A leucine near the C-terminus of the target, an ArsR family transcriptional regulator from Microbacterium, lies where the first and third helices of a 65-residue minibinder meet its surface.

Target: MRSAAERTGRVRLDDTFAASLPFSLMAALQNGADLEFRTLRRVLDCEGRSLSGAIGQLQRVGYVFARRVSFGEVPGTWISATPRGRVAFDDHLAALREIASDAPPSR

Starting binder: SLSLAGIYHFIMDAVLEEKRKGERDPREIVRKVKERLREKFEKRGADPEVLSEALSFVPRFVRYL

A model of the two together, with the target as the first chain:
């Protein structure tokens, strides 16, 4: 998807996804996934501090939703992508594919 | 596993990093990013054909970024 300001040929990349962990986190949340923090740590093979930072960054731009729940004795934080985040990530992936194809952006 | 989107992202991130470091020569950016990509793939034992294709994307990303 392209803005009027970018009609002249530049694909639009989202700086939010420039770092690897925010990118990988959004990839893990595709297809409506709703994942608990410890599950995300295992899937992404990352430190909890780094994961918390990436979640916070994505929350601040409205791309993920995090909710805290208690079930019995163990609390959990569950993370999912918002509709805005899913669209933003899909647009970012499309921009990467356009660059890799070495083809002019099309309508 | 190595997804195509993950490869594109790695290349994009590496190109931008070289530019932030101040490298302005596109040919040097290509050389440095290819070197990083080879190191990444060799450590993971990746398929040589997949590596060859990934290396071919690097000049394209340098031109666009």
């Amino acid at each position: 998807m392209r803005s009027a300001a970018e009609r002249t040929g530049r694909v639009r990349l989202d700086d939010t996804f420039a770092a690897s962990l925010p990118f990988s986190l959004m990839a893990a949340l595709q297809n409506g996934a709703d994942l608990e923090f410890r599950t995300l740590r295992r899937v992404l093979d990352c430190e909890g501090r780094s994961l918390s930072g990436a979640i916070g960054q994505l929350q601040r731009v409205g791309y993920v939703f995090a909710r805290r729940v208690s079930f019995g004795e163990v609390p959990g934080t569950w993370i999912s992508a918002t509709p805005r985040g899913r669209v933003a990530f899909d647009d970012h992936l499309a921009a990467l594919r356009e660059i890799a194809s070495d083809a002019p952006p099309s309508r | 596993s190595l997804s195509l989107a993950g490869i594109y992202h790695f290349i994009m991130d590496a190109v931008l990093e070289e530019k932030r470091k101040g490298e302005r020569d596109p040919r040097e950016i290509v050389r440095k990013v290819k070197e990083r990509l080879r190191e990444k793939f060799e450590k993971r034992g990746a398929d040589p054909e997949v590596l060859s294709e990934a290396l071919s994307f690097v000049p394209r990303f340098v031109r666009y970024l």

That leucine is Leu96, and the binder's Tyr8, Met12 and Phe61 all rest against it. Nearby, binder His9 reaches target Phe17 to Phe23, while binder Arg60 and Arg63 meet target Asp102. All structures here are computed, so every effect on binding is a prediction rather than a measurement.

Mutations always refer to the binder, and each mutant is compared with the template, the best design up to that point.

## Mutant 1

R60M+F61R gives a large predicted loss. In the template, Arg60 hydrogen-bonds to the backbone of target Ala100, and Phe61 lies against target Leu96, Ile99 and Ala100. The mutant cannot be placed reliably, plausibly because it removes a side-chain donor and puts charge on a hydrophobic patch.

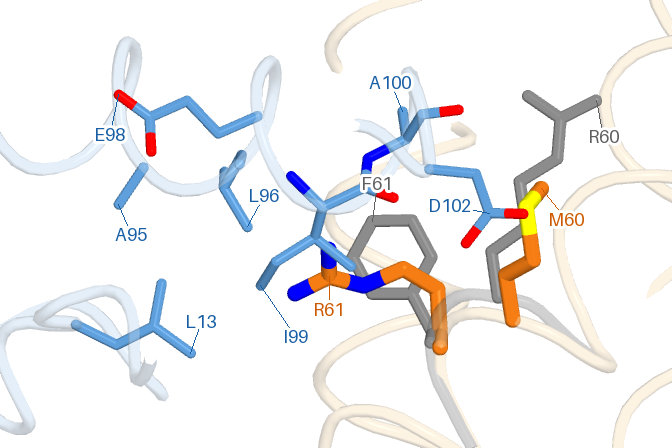
R60M+F61R laid onto the earlier pose near target Leu96, Ile99, Ala100 and Asp102, with old side chains gray, new ones orange and target residues blue. Dashes in these pictures mark polar contacts in a single prediction; the text goes by what most predictions agree on, which may be fewer bonds.

## Mutant 2

With M12F+L65W, predicted binding is reduced. Met12 fits against target Leu13, His92 and Leu96, whereas Leu65 only grazes target Arg10 and Leu13. The aromatic replacements may be awkward to accommodate, but no dependable binding geometry emerges to show how.

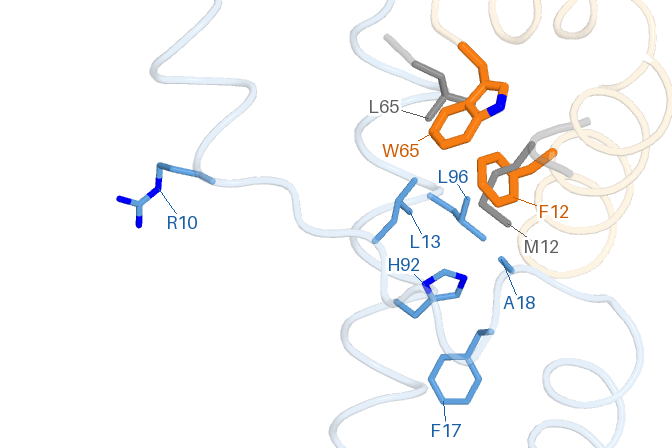
M12F+L65W beside target Arg10, Leu13, His92 and Leu96.

## Mutant 3

A5V+F57L leaves predicted binding essentially unchanged. Val5 settles against target Leu93 and Leu57 against target Ala100, both only brushed before. The closer contact brings no evident benefit, and the template stays.

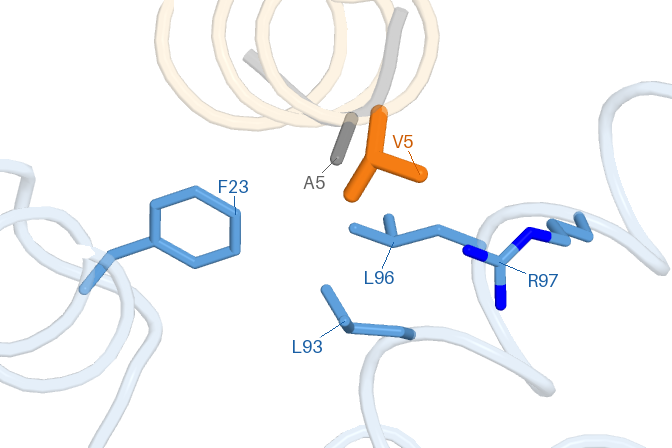
A5V with target Phe23, Leu93 and Leu96.

## Mutant 4

I29L+R60K is expected to enhance affinity and becomes the template. Lys60 keeps the hydrogen bond to the target's Ala100 backbone and the contact with Asp102, and now also packs against Ala100. Binder His9 gains a hydrogen bond to target Ser20. Position 29, in helix 2, makes no lasting target contact either way, so lysine is the likelier contributor, though the two are not separated.

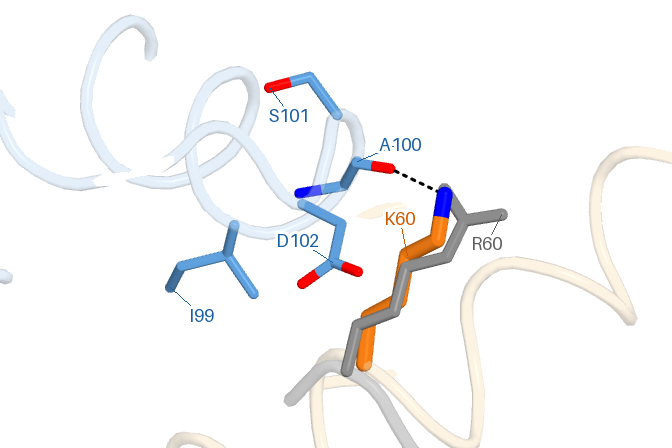
R60K with target Ile99, Ala100 and Asp102.

## Mutant 5

L4E+Y8L brings a predicted gain, and both mutations are carried forward. Leu4 had no stable partner, but Glu4 forms a salt bridge with target Arg97. Leu8 covers the same target residues as the tyrosine: Leu96, Arg97 and Ala100. The charge pair is an attractive explanation, although the smaller side chain may also fit better.

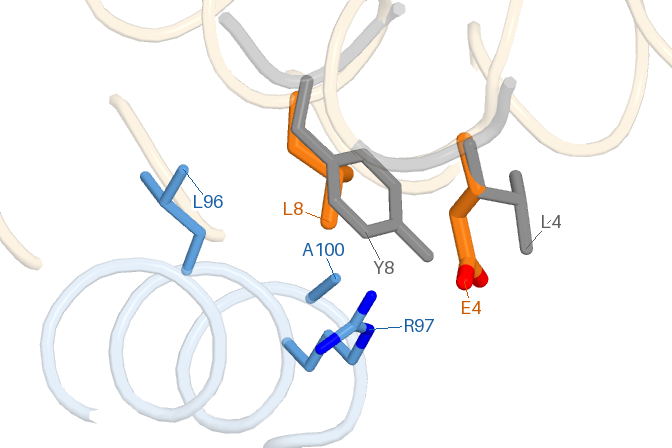
L4E+Y8L with target Leu96, Arg97 and Ala100.

## Mutant 6

For A5S+Y64R, predicted binding is about the same. Ser5, like alanine, only skims target Phe23, Leu93 and Leu96. Arg64 leans on target Ile99 as tyrosine did, suggesting that its aliphatic stem can stand in for the ring. Neither is kept.

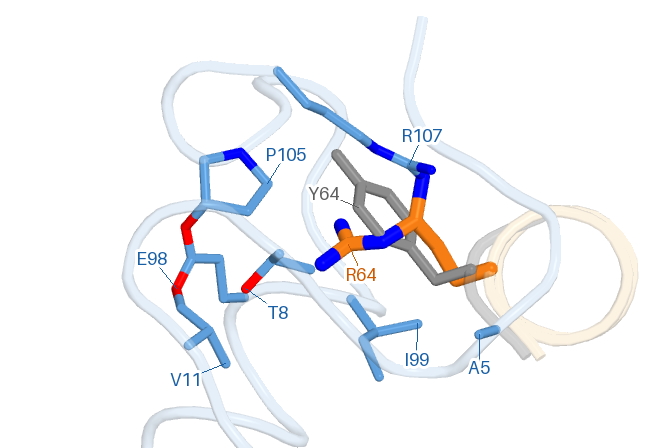
Y64R with target Thr8, Ile99 and Pro105.

## Mutant 7

A5Q+L65Y is expected to bind much as the template does. Gln5 reaches target Phe23 and Leu93 and hydrogen-bonds to Gln30, while Tyr65 firms up a marginal contact with target Leu13. Binder Arg63, however, loses its salt bridge to target Asp102. These changes may cancel, and the template stands.

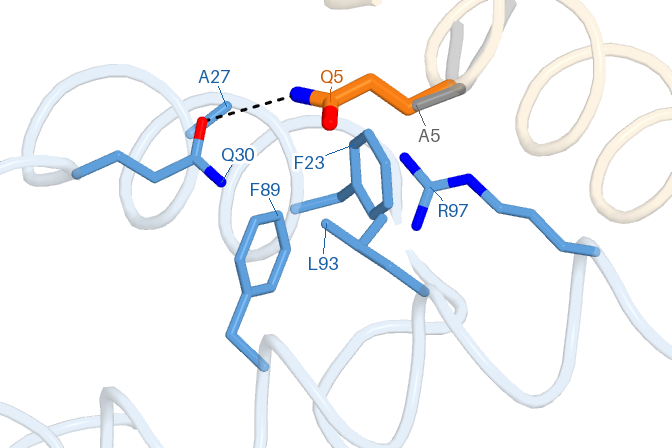
A5Q with target Phe23, Gln30 and Leu93.

## Mutant 8

F57Y+K60I is expected to be a much weaker binder. Its position on the target is uncertain, whereas the template sets both residues against target Ala100. Like methionine earlier, Ile60 cannot donate a side-chain hydrogen bond to that backbone, although the added hydroxyl at 57 could also contribute.

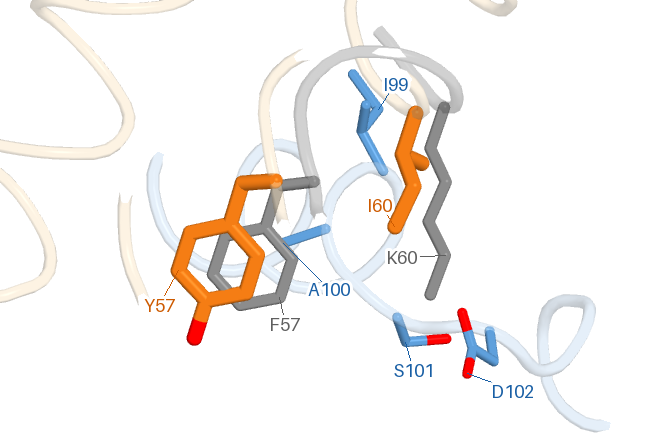
F57Y+K60I near target Ala100 and Asp102.

## Mutant 9

With E4D+L8M, predicted binding is sharply reduced. Met8 retains leucine's contacts with target Leu96, Arg97 and Ala100, but Asp4 loses the salt bridge to Arg97. Aspartate carries the same charge on a side chain one methylene shorter, so reach probably matters. Methionine's flexibility may add a cost that the contacts do not reveal.

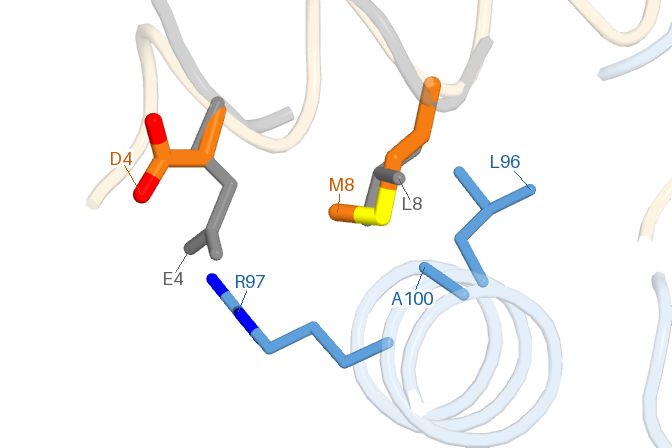
E4D+L8M with target Leu96, Arg97 and Ala100.

## Mutant 10

L8F+F61Y produces a large predicted loss. Leu8 and Phe61 share target Leu96 and Ala100, and with both enlarged the model finds no convincing arrangement. Since the starting design accommodates tyrosine at 8, a ring there is not excluded, and the hydroxyl at 61 is the stronger suspect.

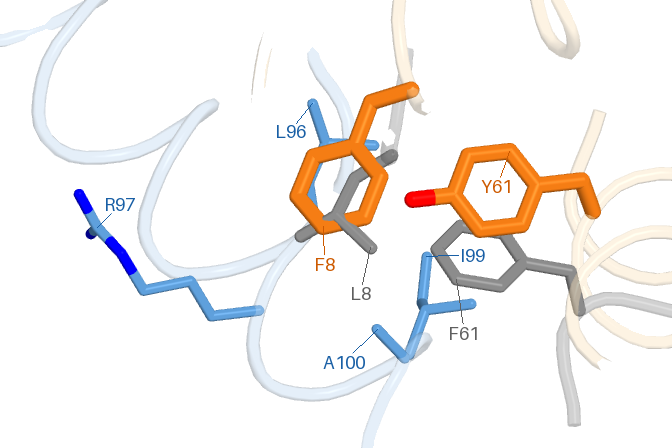
L8F+F61Y near target Leu96, Ile99 and Ala100.

## Mutant 11

F57W improves predicted binding and joins the template. Tryptophan sits on target Ala100, as phenylalanine did, and its broader ring may cover this small residue more fully. Meanwhile binder Leu8 loses contact with Ala100, and binder Met12 with target Leu13. The gain belongs to this single mutation, though the contacts alone do not explain it.

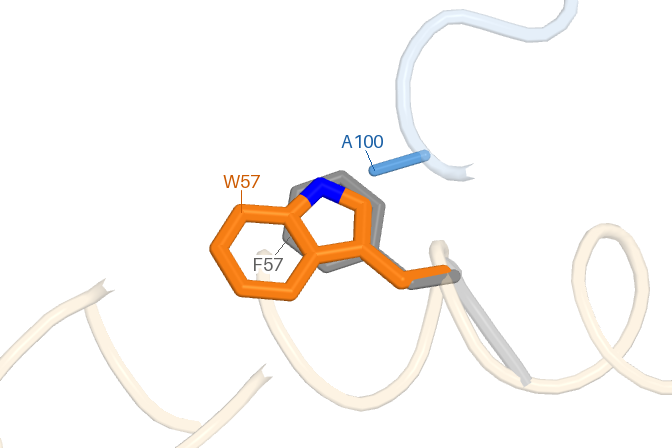
F57W against target Ala100.

## Mutant 12

E4D+R63K is expected to reduce affinity. Both charges are conserved, yet Asp4 lets go of target Arg97 and Lys63 of target Asp102. Shorter side chains apparently fail to span these gaps, though the cost cannot be divided between them.

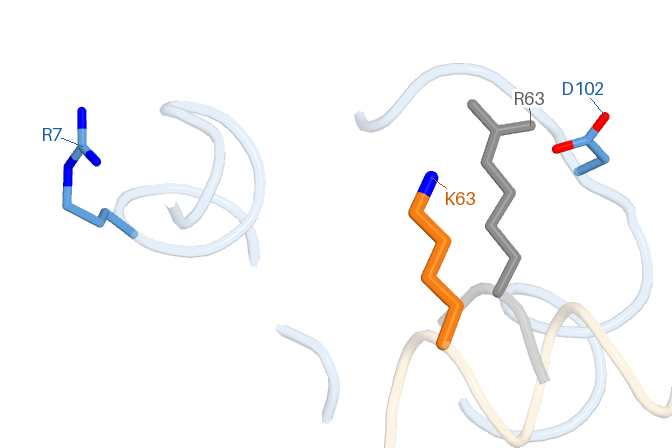
R63K with target Arg7 and Asp102.

## Mutant 13

Predicted binding falls steeply with H9R+M12F. Arg9 trades histidine's hydrogen bond to target Ser20 for bonds to the backbone of Phe17, Ala18 and Ala19, while staying against Phe23. Phe12 keeps target Leu96 and adds Leu13, and binder Glu4 packs closer to target Arg97. These richer contacts do not account for the loss, but both mutants carrying Phe12 fare poorly.

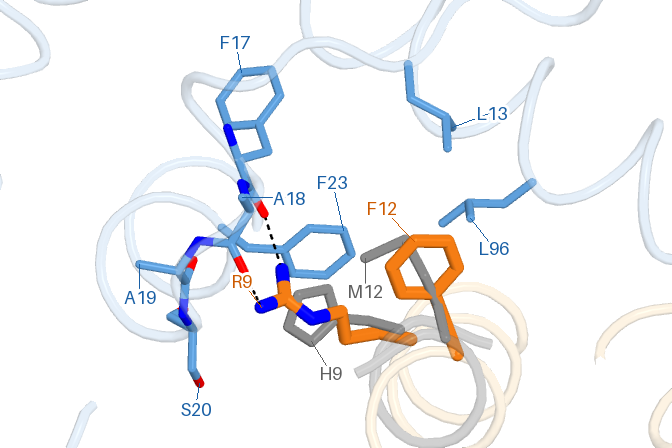
H9R+M12F with target Phe17 to Ser20, Phe23 and Leu96.

## Mutant 14

A5I+K43A is expected to be a stronger binder and takes over as the template. Ile5 extends alanine's contact with target Leu93 to Phe23, a natural match for a branched hydrocarbon. Binder Glu4, Met12 and Lys60 gain packing against target Arg97, Ala18 and Ile99, respectively, while Arg63 loses its salt bridge. Position 43 has no persistent target contact, so Ile5 is the more plausible cause, without being isolated.

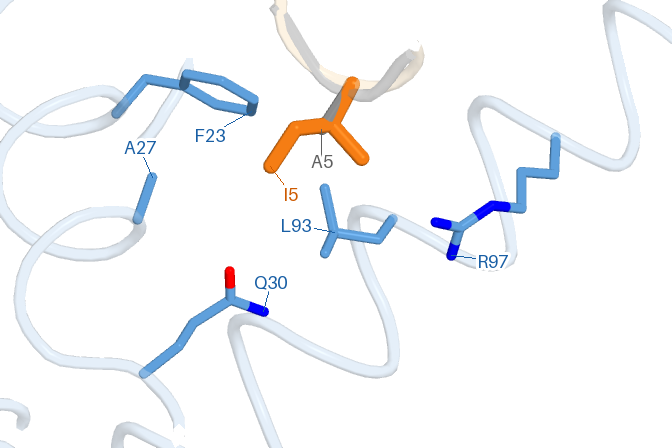
A5I with target Phe23 and Leu93.

## Mutant 15

K19Q+F61Y gives a large predicted loss, with no trustworthy placement of the binder. Binder Lys19 has no regular target partner, whereas Phe61 sits on target Leu96, Ile99 and Ala100. Tyr61 has now accompanied two severe losses, suggesting that this nonpolar patch tolerates a hydroxyl poorly.

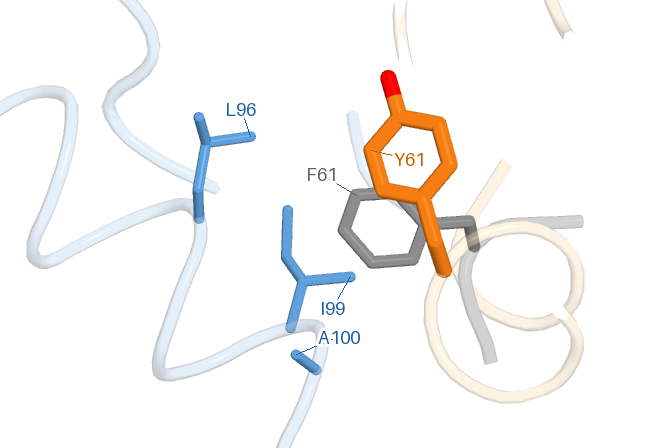
F61Y near target Leu96, Ile99 and Ala100.

## Mutant 16

M12T reduces predicted binding. Methionine lies against target Ala18 and Leu96, but threonine only brushes Leu13 and Leu96. Binder Glu4 and Lys60 also lose their packing on target Arg97 and Ile99. Taken with the phenylalanine mutants, this suggests that position 12 needs both length and flexibility.

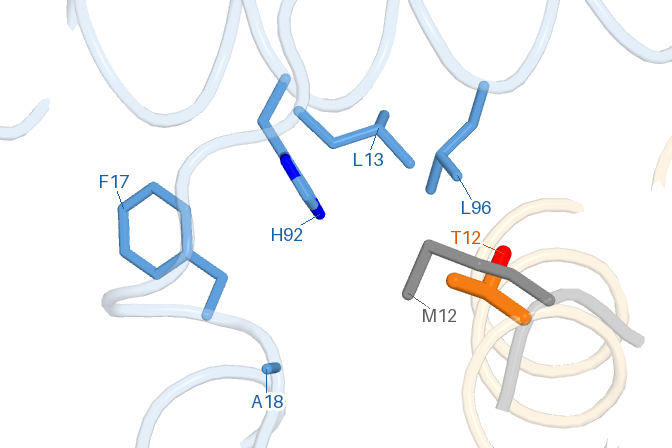
M12T with target Leu13, Ala18 and Leu96.

## Mutant 17

L8P is expected to reduce affinity greatly. Leucine rests on target Leu96 and Arg97, and the proline mutant has no well-defined bound position. Proline lacks a backbone NH, so it probably distorts helix 1 as well as withdrawing that packing.

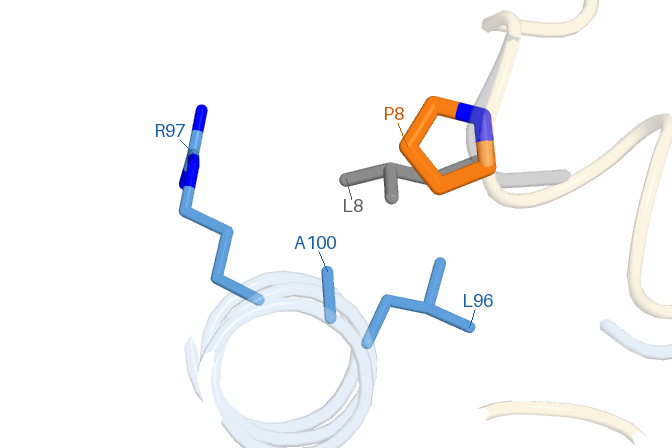
L8P laid onto the earlier pose near target Leu96 and Arg97.

## Mutant 18

For L8K+F61N, predicted binding is greatly reduced. Both hydrophobic residues flanking target Leu96 become polar, and the model cannot seat the binder with any certainty. Burying a charge and an amide there would presumably be costly.

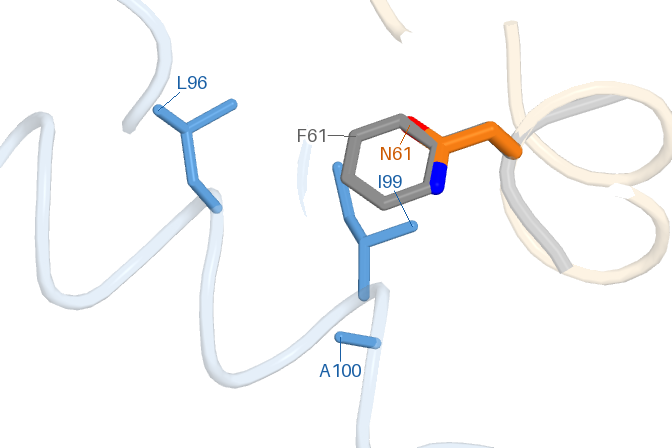
F61N laid onto the earlier pose near target Leu96, Ile99 and Ala100.

## What the target wants

The best design overall is mutant 14, which carries L4E+A5I+Y8L+I29L+K43A+F57W+R60K. Its interface is modeled with confidence, and its predicted binding is far better than that of the starting design.

Final binder: SLSEIGILHFIMDAVLEEKRKGERDPRELVRKVKERLREKFEARGADPEVLSEALSWVPKFVRYL

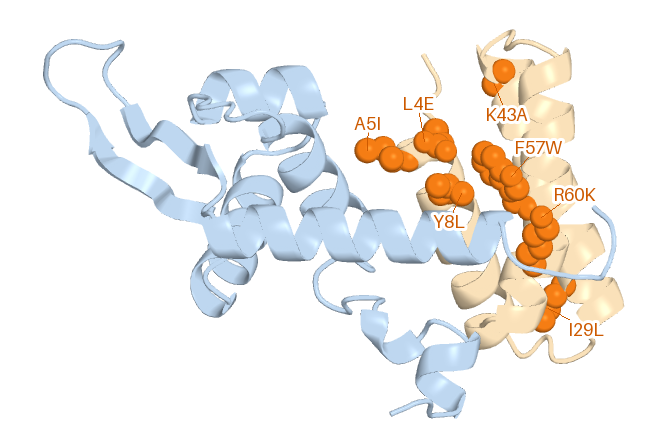
The final complex, with the target pale blue, the binder pale orange and side chains that differ from the start as orange spheres.

The predictions favor hydrophobic cover over target Leu96, Ile99 and Ala100, supplied by binder Leu8, a flexible Met12, Phe61 and a broad Trp57. Binder Ile5 extends that cover to target Phe23 and Leu93, although position 5 also tolerates polar residues.

Around this core, they favor polar side chains with the right reach: Glu4 for target Arg97, His9 for target Ser20, and Lys60 for the target's Ala100 backbone. The binder's C-terminal end seems more adaptable. Arg63 finishes against target Pro105, without its salt bridge, and Tyr64 lies on target Thr8 and Ile99, with a backbone hydrogen bond to Arg10.

The predictions argue most directly against proline at 8 and threonine at 12. Paired mutations also caution against aspartate at 4, phenylalanine at 12, a nonpolar residue at 60, and a hydroxyl, amide or charge at 61.